# A nanobody against a TerB-C domain

The surface covered by this nanobody was an acidic patch on a TerB-C domain-containing protein from an unclassified Bradyrhizobium. It ran from a helix bearing an exposed phenylalanine, through an aspartate-rich loop, to a short strand and a nearby histidine.

Target sequence: MLTWEGLDRPYTELVQLLEQRGSMPRSEFDRHARDIGLLPDGAIERINDWSFDRFDDALIEDGDVVVLAPHLRGRLSEMKDKAA

Starting nanobody: QVQLVESGGGLVQPGGSLRLSCAASRSLSSFIYIGWYRQAPGKERESVASHRSGRPPKYADSVKGRFTISRDNAKNTVYLQMNSLKPEDTAVYYCTTIPYRTQVRSWGQGTQVTVSS

Computed backbone of the complex, before any changes:
């Protein structure tokens, strides 16, 4: 089960997908979110709420293209290594 | 798109103070997050101060006790008060915001702060 401190599935799965891709068109992000039972705007808000607690900043940068915040990639990787 | 314009940078001697301003094109109440980053030559951009709506401000360890983020909602302006400045604070300082409704990050163009004798 993919669970991190303060963030559970299915949100963690969506974060990992975006991490693997780096970025994707918003419509593609929306499709993935809906496929796992999430409303896309709500998922972004929940993940960023969690990211503010962990990294003092938003992990997901919204727009026509949804981007994993490049300046947080290393911190996310470090956090995941500790959870492993 | 939110527009952010930083000002107030300049040359200052060690131990001095500066107040940076960041004028936003939207009401500050529309942002879940307002922050200050800085980037020195040859270094990565780093968070200096962050303010998530409804939470206390947070600061990088290197600036705690010396820098304070604040706001004037009537002027749609965010401030960074910088006291006891050191040469290592020399950088371009950037204001950044994220609104509640869409989480589209905006950055200002930056303002140069140089701390030198």
């Amino acid at each position: 089960m993919l669970t991190w401190e303060g963030l559970d599935r299915p949100y963690t799965e969506l974060v990992q997908l975006l991490e693997q891709r780096g970025s994707m068109p918003r419509s593609e992000f929306d499709r993935h979110a809906r496929d796992i039972g999430l409303l896309p705007d709500g998922a972004i808000e929940r993940i960023n709420d969690w990211s503010f607690d962990r990294f003092d900043d938003a992990l997901i940068e919204d727009g026509d293209v949804v981007v994993l915040a490049p300046h947080l990639r290393g911190r996310l990787s470090e956090m995941k290594d500790k959870a492993a | 798109q939110v527009q952010l314009v930083e000002s107030g940078g300049g040359l200052v001697q060690p131990g001095g103070s500066l107040r940076l301003s960041c004028a936003a094109s939207r009401s500050l109440s529309s942002f879940i997050y307002i922050g200050w980053y800085r980037q020195a030559p040859g270094k990565e951009r780093e968070s200096v101060a962050s303010h998530r709506s409804g939470r206390p401000p947070k600061y990088a360890d290197s600036v705690k006790g010396r820098f304070t983020i604040s706001r004037d909602n009537a002027k749609n302006t965010v401030y960074l008060q910088m006291n006891s400045l050191k040469p290592e604070d020399t950088a371009v300082y950037y204001c950044t915001t994220i609104p509640y409704r869409t989480q589209v990050r905006s950055w200002g163009q930056g303002t140069q702060v140089t701390v030198s004798s």

All structures and binding outcomes described here were computed, and none was measured. Residues are numbered sequentially along each chain, without an antibody scheme. Each variant was made by editing the template, the best nanobody up to that point.

## CDR3 beside the target strand

The first variant combined T102G and Q103N. Binder Thr102 had grazed target Asp62, while Gln103 had rested against target Ile44 and Glu45, hydrogen-bonded to Asn48 and paired backbones with Asp62. The variant was predicted to bind better and became the template. Both new residues made only light contact, and two CDR2 salt bridges to target Asp53 were lost. However, binder Ser50 gained a hydrogen bond to the target Asp56 backbone, and binder Arg105 and Trp107 met target His71. The smaller residues may have let the nanobody settle differently.

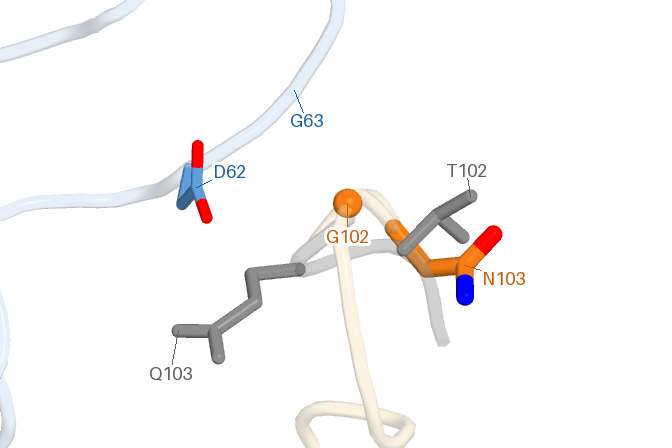
Q103N and T102G near target Asp62 and Gly63, with old side chains in gray overlaid on the new pose, new ones in orange and target residues in blue. These views use one predicted model apiece and draw its polar contacts as dashes; the description keeps to bonds found in a majority of the models.

## The helix face and the acidic loop

R52K, K58I and P99R came next. In CDR2, Arg52 had formed a salt bridge with target Asp49 and leaned on Phe52, and Lys58 had paired with target Asp56. Pro99 in CDR3 had no lasting contact. This variant was expected to be a weaker binder. Lys52 kept the arginine's contacts, but Ile58 could only lie against Asp56, so a lost charge pair was a plausible cause.

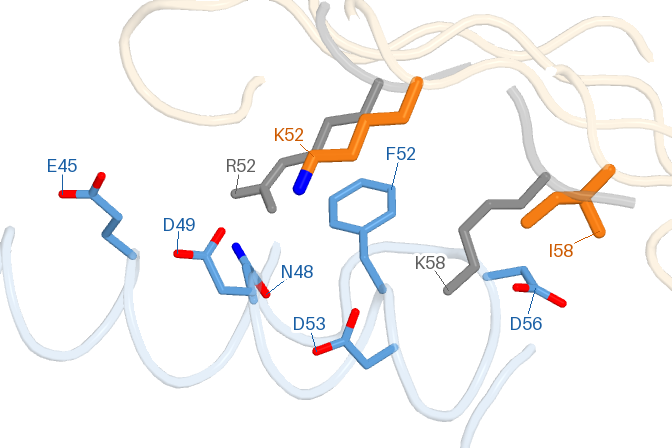
R52K and K58I beside target Asp49, Phe52 and Asp56.

Y33R and R105E replaced CDR1 Tyr33, which lay against target Phe52 and Asp57, and CDR3 Arg105, which formed salt bridges with target Asp57 and Glu61 and touched His71. The pair was predicted to be very harmful, and no reliable complex emerged. Glutamate facing two carboxylates was probably repelled, although either edit could have contributed.

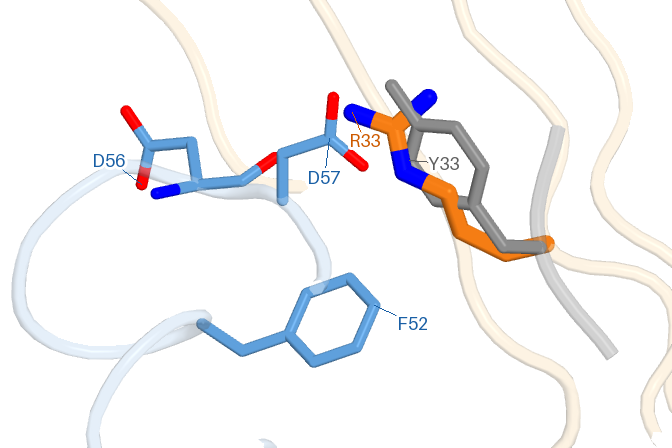
Y33R overlaid on the template pose, near target Phe52, Asp56 and Asp57.

Y33T with K58W changed the binder's ring beside target Phe52 and its lysine paired with target Asp56. Predicted binding was far worse, with no dependable placement. Threonine offered less packing surface, and tryptophan could not supply the salt bridge, so both were suspects.

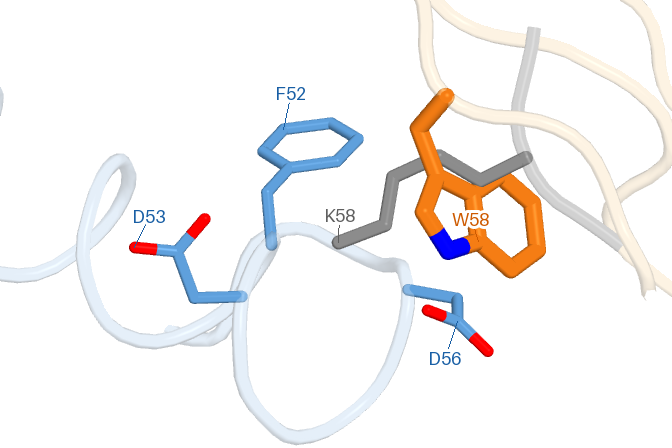
K58W beside target Phe52, Asp53 and Asp56.

Y33F, S50G and R105N altered three binder contacts with the target loop: Tyr33 against Asp57, Ser50 bonded to the Asp56 backbone, and Arg105 paired with Asp57. A much weaker binder was expected, and its position was uncertain. Removing two hydroxyls and a charge probably left too little to hold this polar loop.

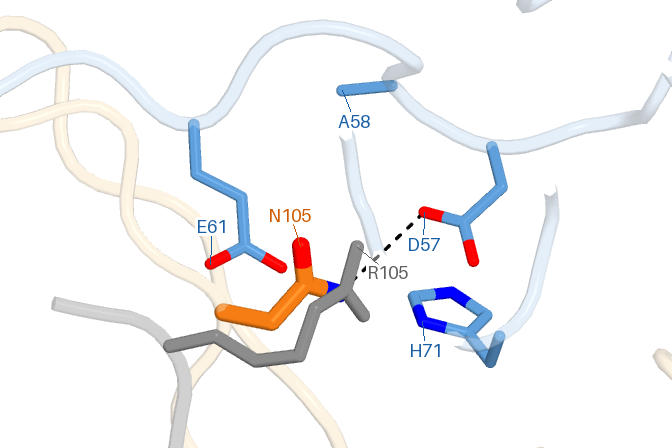
R105N among target Asp57, Ala58, Glu61 and His71.

Y33L, R52F and N103R replaced two binder residues touching target Phe52, one of them also paired with Asp49, and an asparagine that brushed target Asp62. The variant was predicted to bind far worse. Its contacts could not be assigned, though loss of the Arg52 salt bridge may have mattered.

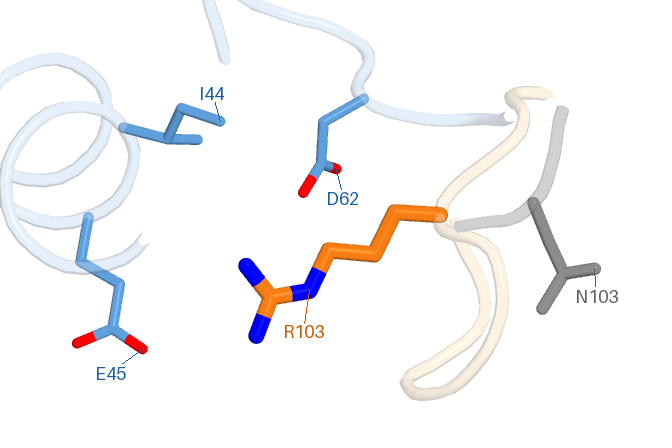
N103R near target Ile44, Glu45 and Asp62.

Y33R was then paired with N103S, changing the tyrosine on target Phe52 and Asp57 and the asparagine near target Asp62. The edits were predicted to be severely harmful, leaving no settled binding mode. Since Asn103 had made little contact, suspicion fell mainly on Arg33, despite its acidic surroundings.

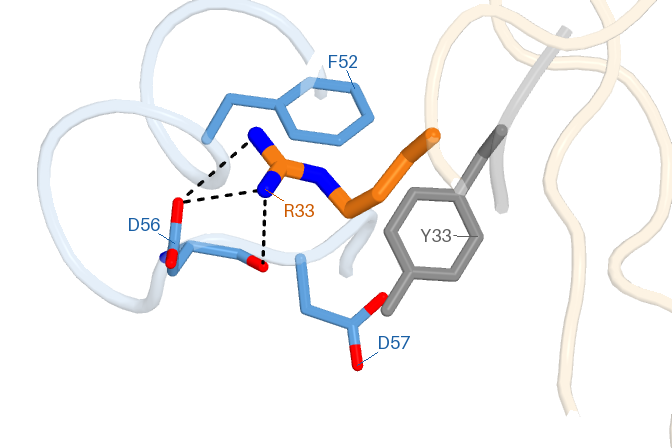
Y33R beside target Phe52, Asp56 and Asp57.

Y33H and R105Y changed two binder neighbors of target Asp57, including the arginine that also reached Glu61. Modelled binding fell sharply, and the complex was unresolved. A neutral tyrosine presumably could not replace a cation between two acids.

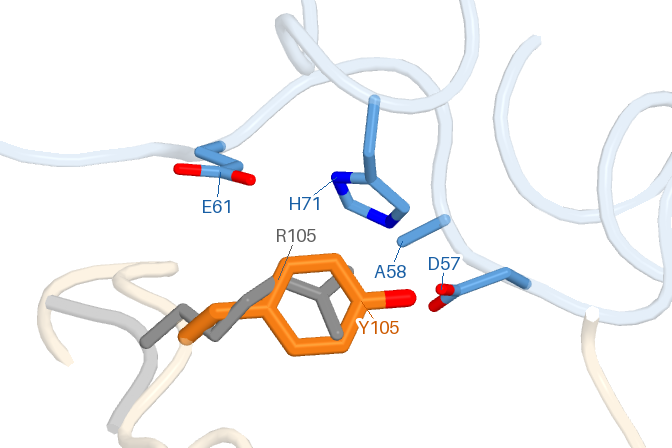
R105Y overlaid on the template pose, near target Asp57, Glu61 and His71.

Another variant joined Y33H to S50Q and K58R. Binder Tyr33 had covered target Phe52 and Asp57, while Ser50 and Lys58 had held target Asp56. Together the edits were predicted to be harmless but no help, so the template stayed. In a shifted pose, His33 and Gln50 both touched Phe52 and Asp57, and Arg58 kept the Asp56 salt bridge. New CDR2 contacts with the helix may have offset the loss of binder Arg105's contacts with target Glu61 and His71. Tolerance of His33 here also pointed to R105Y in the preceding variant.

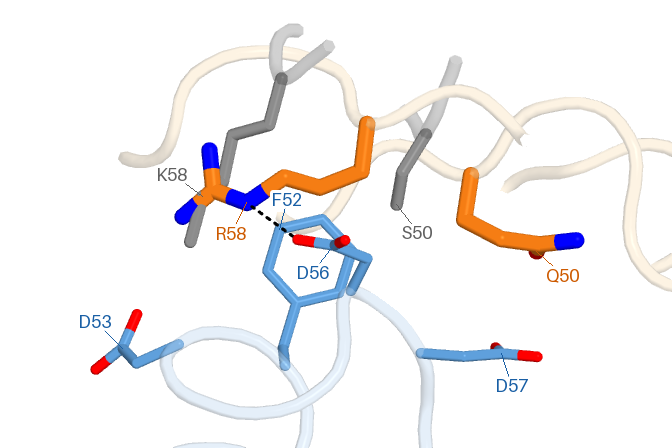
K58R and S50Q beside target Phe52, Asp53, Asp56 and Asp57.

Y33R and S50W replaced the tyrosine on target Phe52 and the serine bonded to the target Asp56 backbone. This nanobody was expected to be a far weaker binder and could not be placed reliably. Tryptophan may have crowded the loop, but Arg33 was again a possible cause.

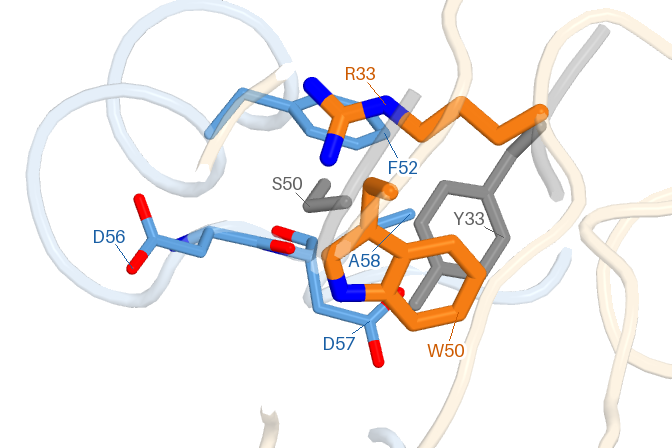
Y33R and S50W overlaid on the template pose, near target Phe52, Asp56 and Asp57.

Y33R with G102A changed the same tyrosine and a glycine that skimmed target Asp62 and Gly63. It was predicted to bind much worse, without a trustworthy structure. Arg33 had now fared badly with several different partners, suggesting that its long, charged side chain fitted poorly.

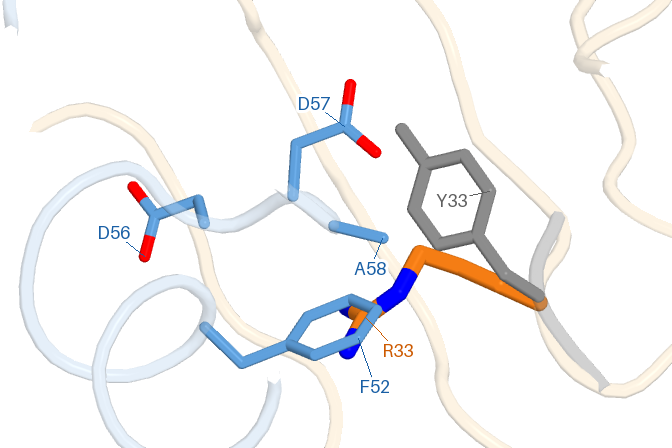
Y33R overlaid on the template pose, near target Phe52, Asp57 and Ala58.

S50G and R55K edited the CDR2 serine bonded to target Asp56 and an arginine with no persistent contact in this template. The pair was predicted to be harmful. Neither new residue engaged the target steadily, making the missing serine hydrogen bond the simplest explanation.

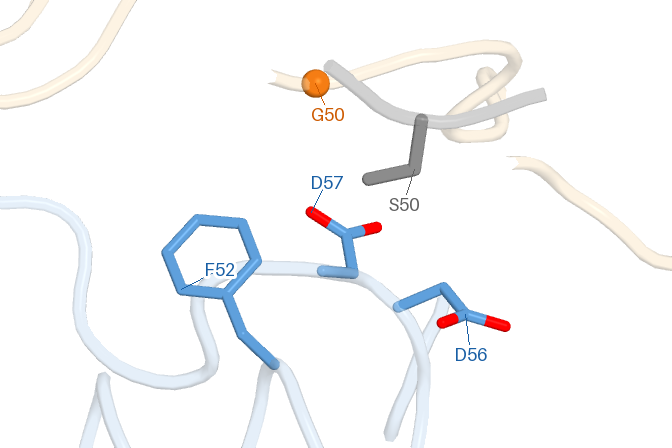
S50G beside target Phe52, Asp56 and Asp57.

## Around target Phe52 and along CDR3

I32M in CDR1 and V104G in CDR3 replaced residues that lacked stable contacts in the template. The variant was expected to be a stronger binder, and both edits were carried forward. Met32 reached target Phe52, while Gly104 made no steady contact. Flexible methionine suits aromatic surfaces, although the glycine may also have helped by relaxing CDR3.

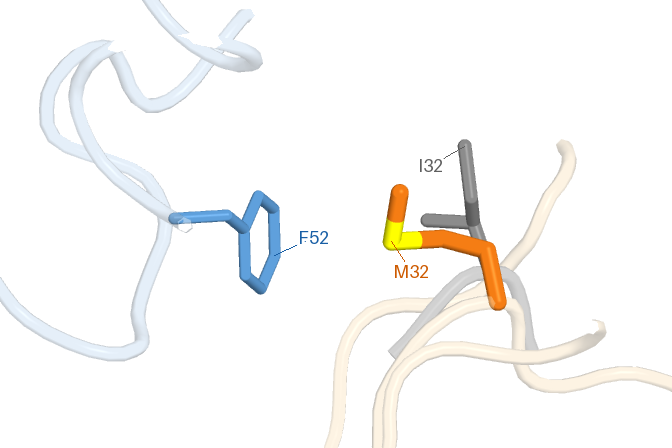
I32M beside target Phe52.

Y33N, P99L and Y100A changed the tyrosine on target Phe52 and Asp57 and two CDR3 residues with no regular target partner. This variant was predicted to bind far better and became the template. Asn33 only grazed the target, Leu99 and Ala100 stayed unengaged, and Met32 left Phe52. Meanwhile binder Arg52 gained contact with target Asn48, and binder Arg55 lay against target Phe52 and paired with Asp53. A smaller residue at 33 or a reshaped CDR3 may have let CDR2 seat better, but no single edit could be credited.

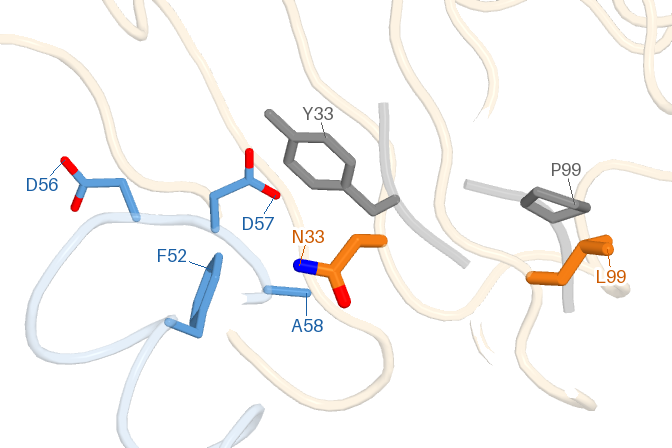
Y33N and P99L, shown with target Phe52, Asp56, Asp57 and Ala58.

I98Q, G102D and R105K all lay in CDR3. Ile98 had rested on target Ala58, and Gly102 had brushed target Asp62. Arg105 had bridged target Asp57 and Glu61 while hydrogen-bonding to His71 and the Ala58 backbone. The combination was predicted to be highly harmful and gave no credible complex. Lysine may have lacked arginine's hydrogen-bonding reach, but the lost hydrophobic contact and a new acid near Asp62 were also candidates.

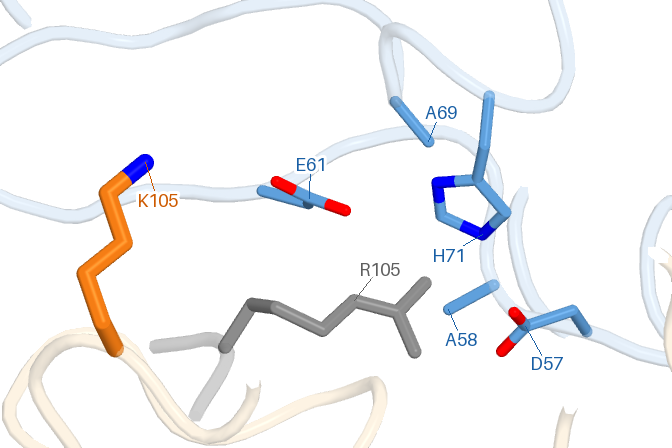
R105K overlaid on the template pose, among target Asp57, Ala58, Glu61 and His71.

N33Y and R52Y replaced the asparagine lightly touching target Phe52, Asp57 and Ala58 and the arginine engaging target Asn48, Asp49 and Phe52. A much weaker binder was expected. Tyr33 met Asp57, and Tyr52 touched Asn48 and Phe52 without the Asp49 salt bridge. CDR3 contacts also changed, bringing binder Arg101 near target Asp41 but also the like-charged Arg26. Earlier templates had accommodated Tyr33, so the lost charge was a likely factor, though the reversal may have cost something too.

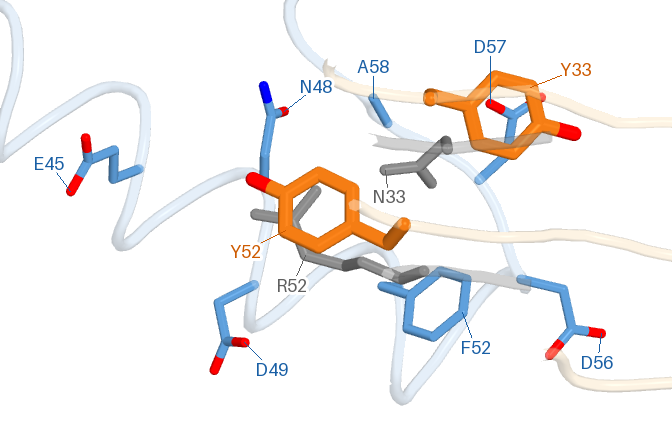
R52Y and N33Y near target Asn48, Asp49, Phe52 and Asp57.

R55Y, G104R and R105P changed the binder arginine paired with target Asp49 and Asp53, the glycine grazing target Asp62, and the arginine between target Asp57 and Glu61. The variant was predicted to bind far worse, with no well-defined pose. Removing both sets of salt bridges probably contributed, and proline may have distorted CDR3.

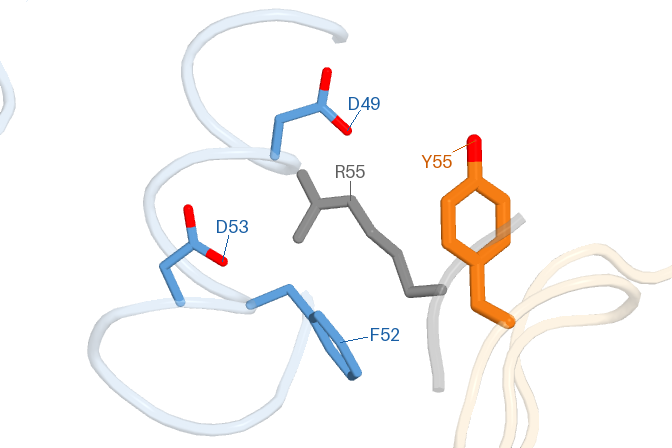
R55Y overlaid on the template pose, beside target Asp49, Phe52 and Asp53.

## The whole interface

The best design carried I32M, Y33N, P99L, Y100A, T102G, Q103N and V104G. It was predicted to bind far better than the starting nanobody, and its interface was modelled with confidence.

Final nanobody: QVQLVESGGGLVQPGGSLRLSCAASRSLSSFMNIGWYRQAPGKERESVASHRSGRPPKYADSVKGRFTISRDNAKNTVYLQMNSLKPEDTAVYYCTTILARGNGRSWGQGTQVTVSS

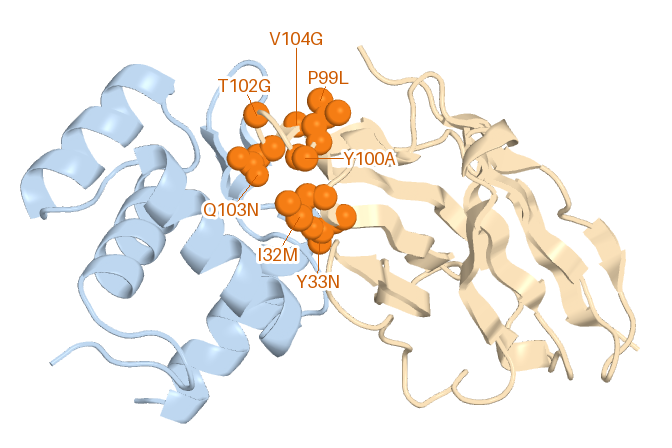
The final complex, with the target in pale blue, the binder in pale orange and side chains that differ from the start as orange spheres.

The predictions favored well-placed positive charges facing the target's acids: binder Arg52 and Arg55 at the helix bearing Asp49 and Asp53, lysine or perhaps arginine at 58 for target Asp56, and Arg105 between target Asp57 and Glu61. The long CDR2 side chains also covered target Phe52. Support came from binder Ser50 bonding to the loop backbone, Ile98 on target Ala58, and the unedited framework aromatics Tyr37 and Trp107 at target His71.

Smaller residues at binder positions 102 to 104 and asparagine at 33 were favored, though only ever in combination with other edits. The predictions argued against arginine at 33, glycine at 50, loss of charge at 52 or 58, and every tested replacement of Arg105, even lysine.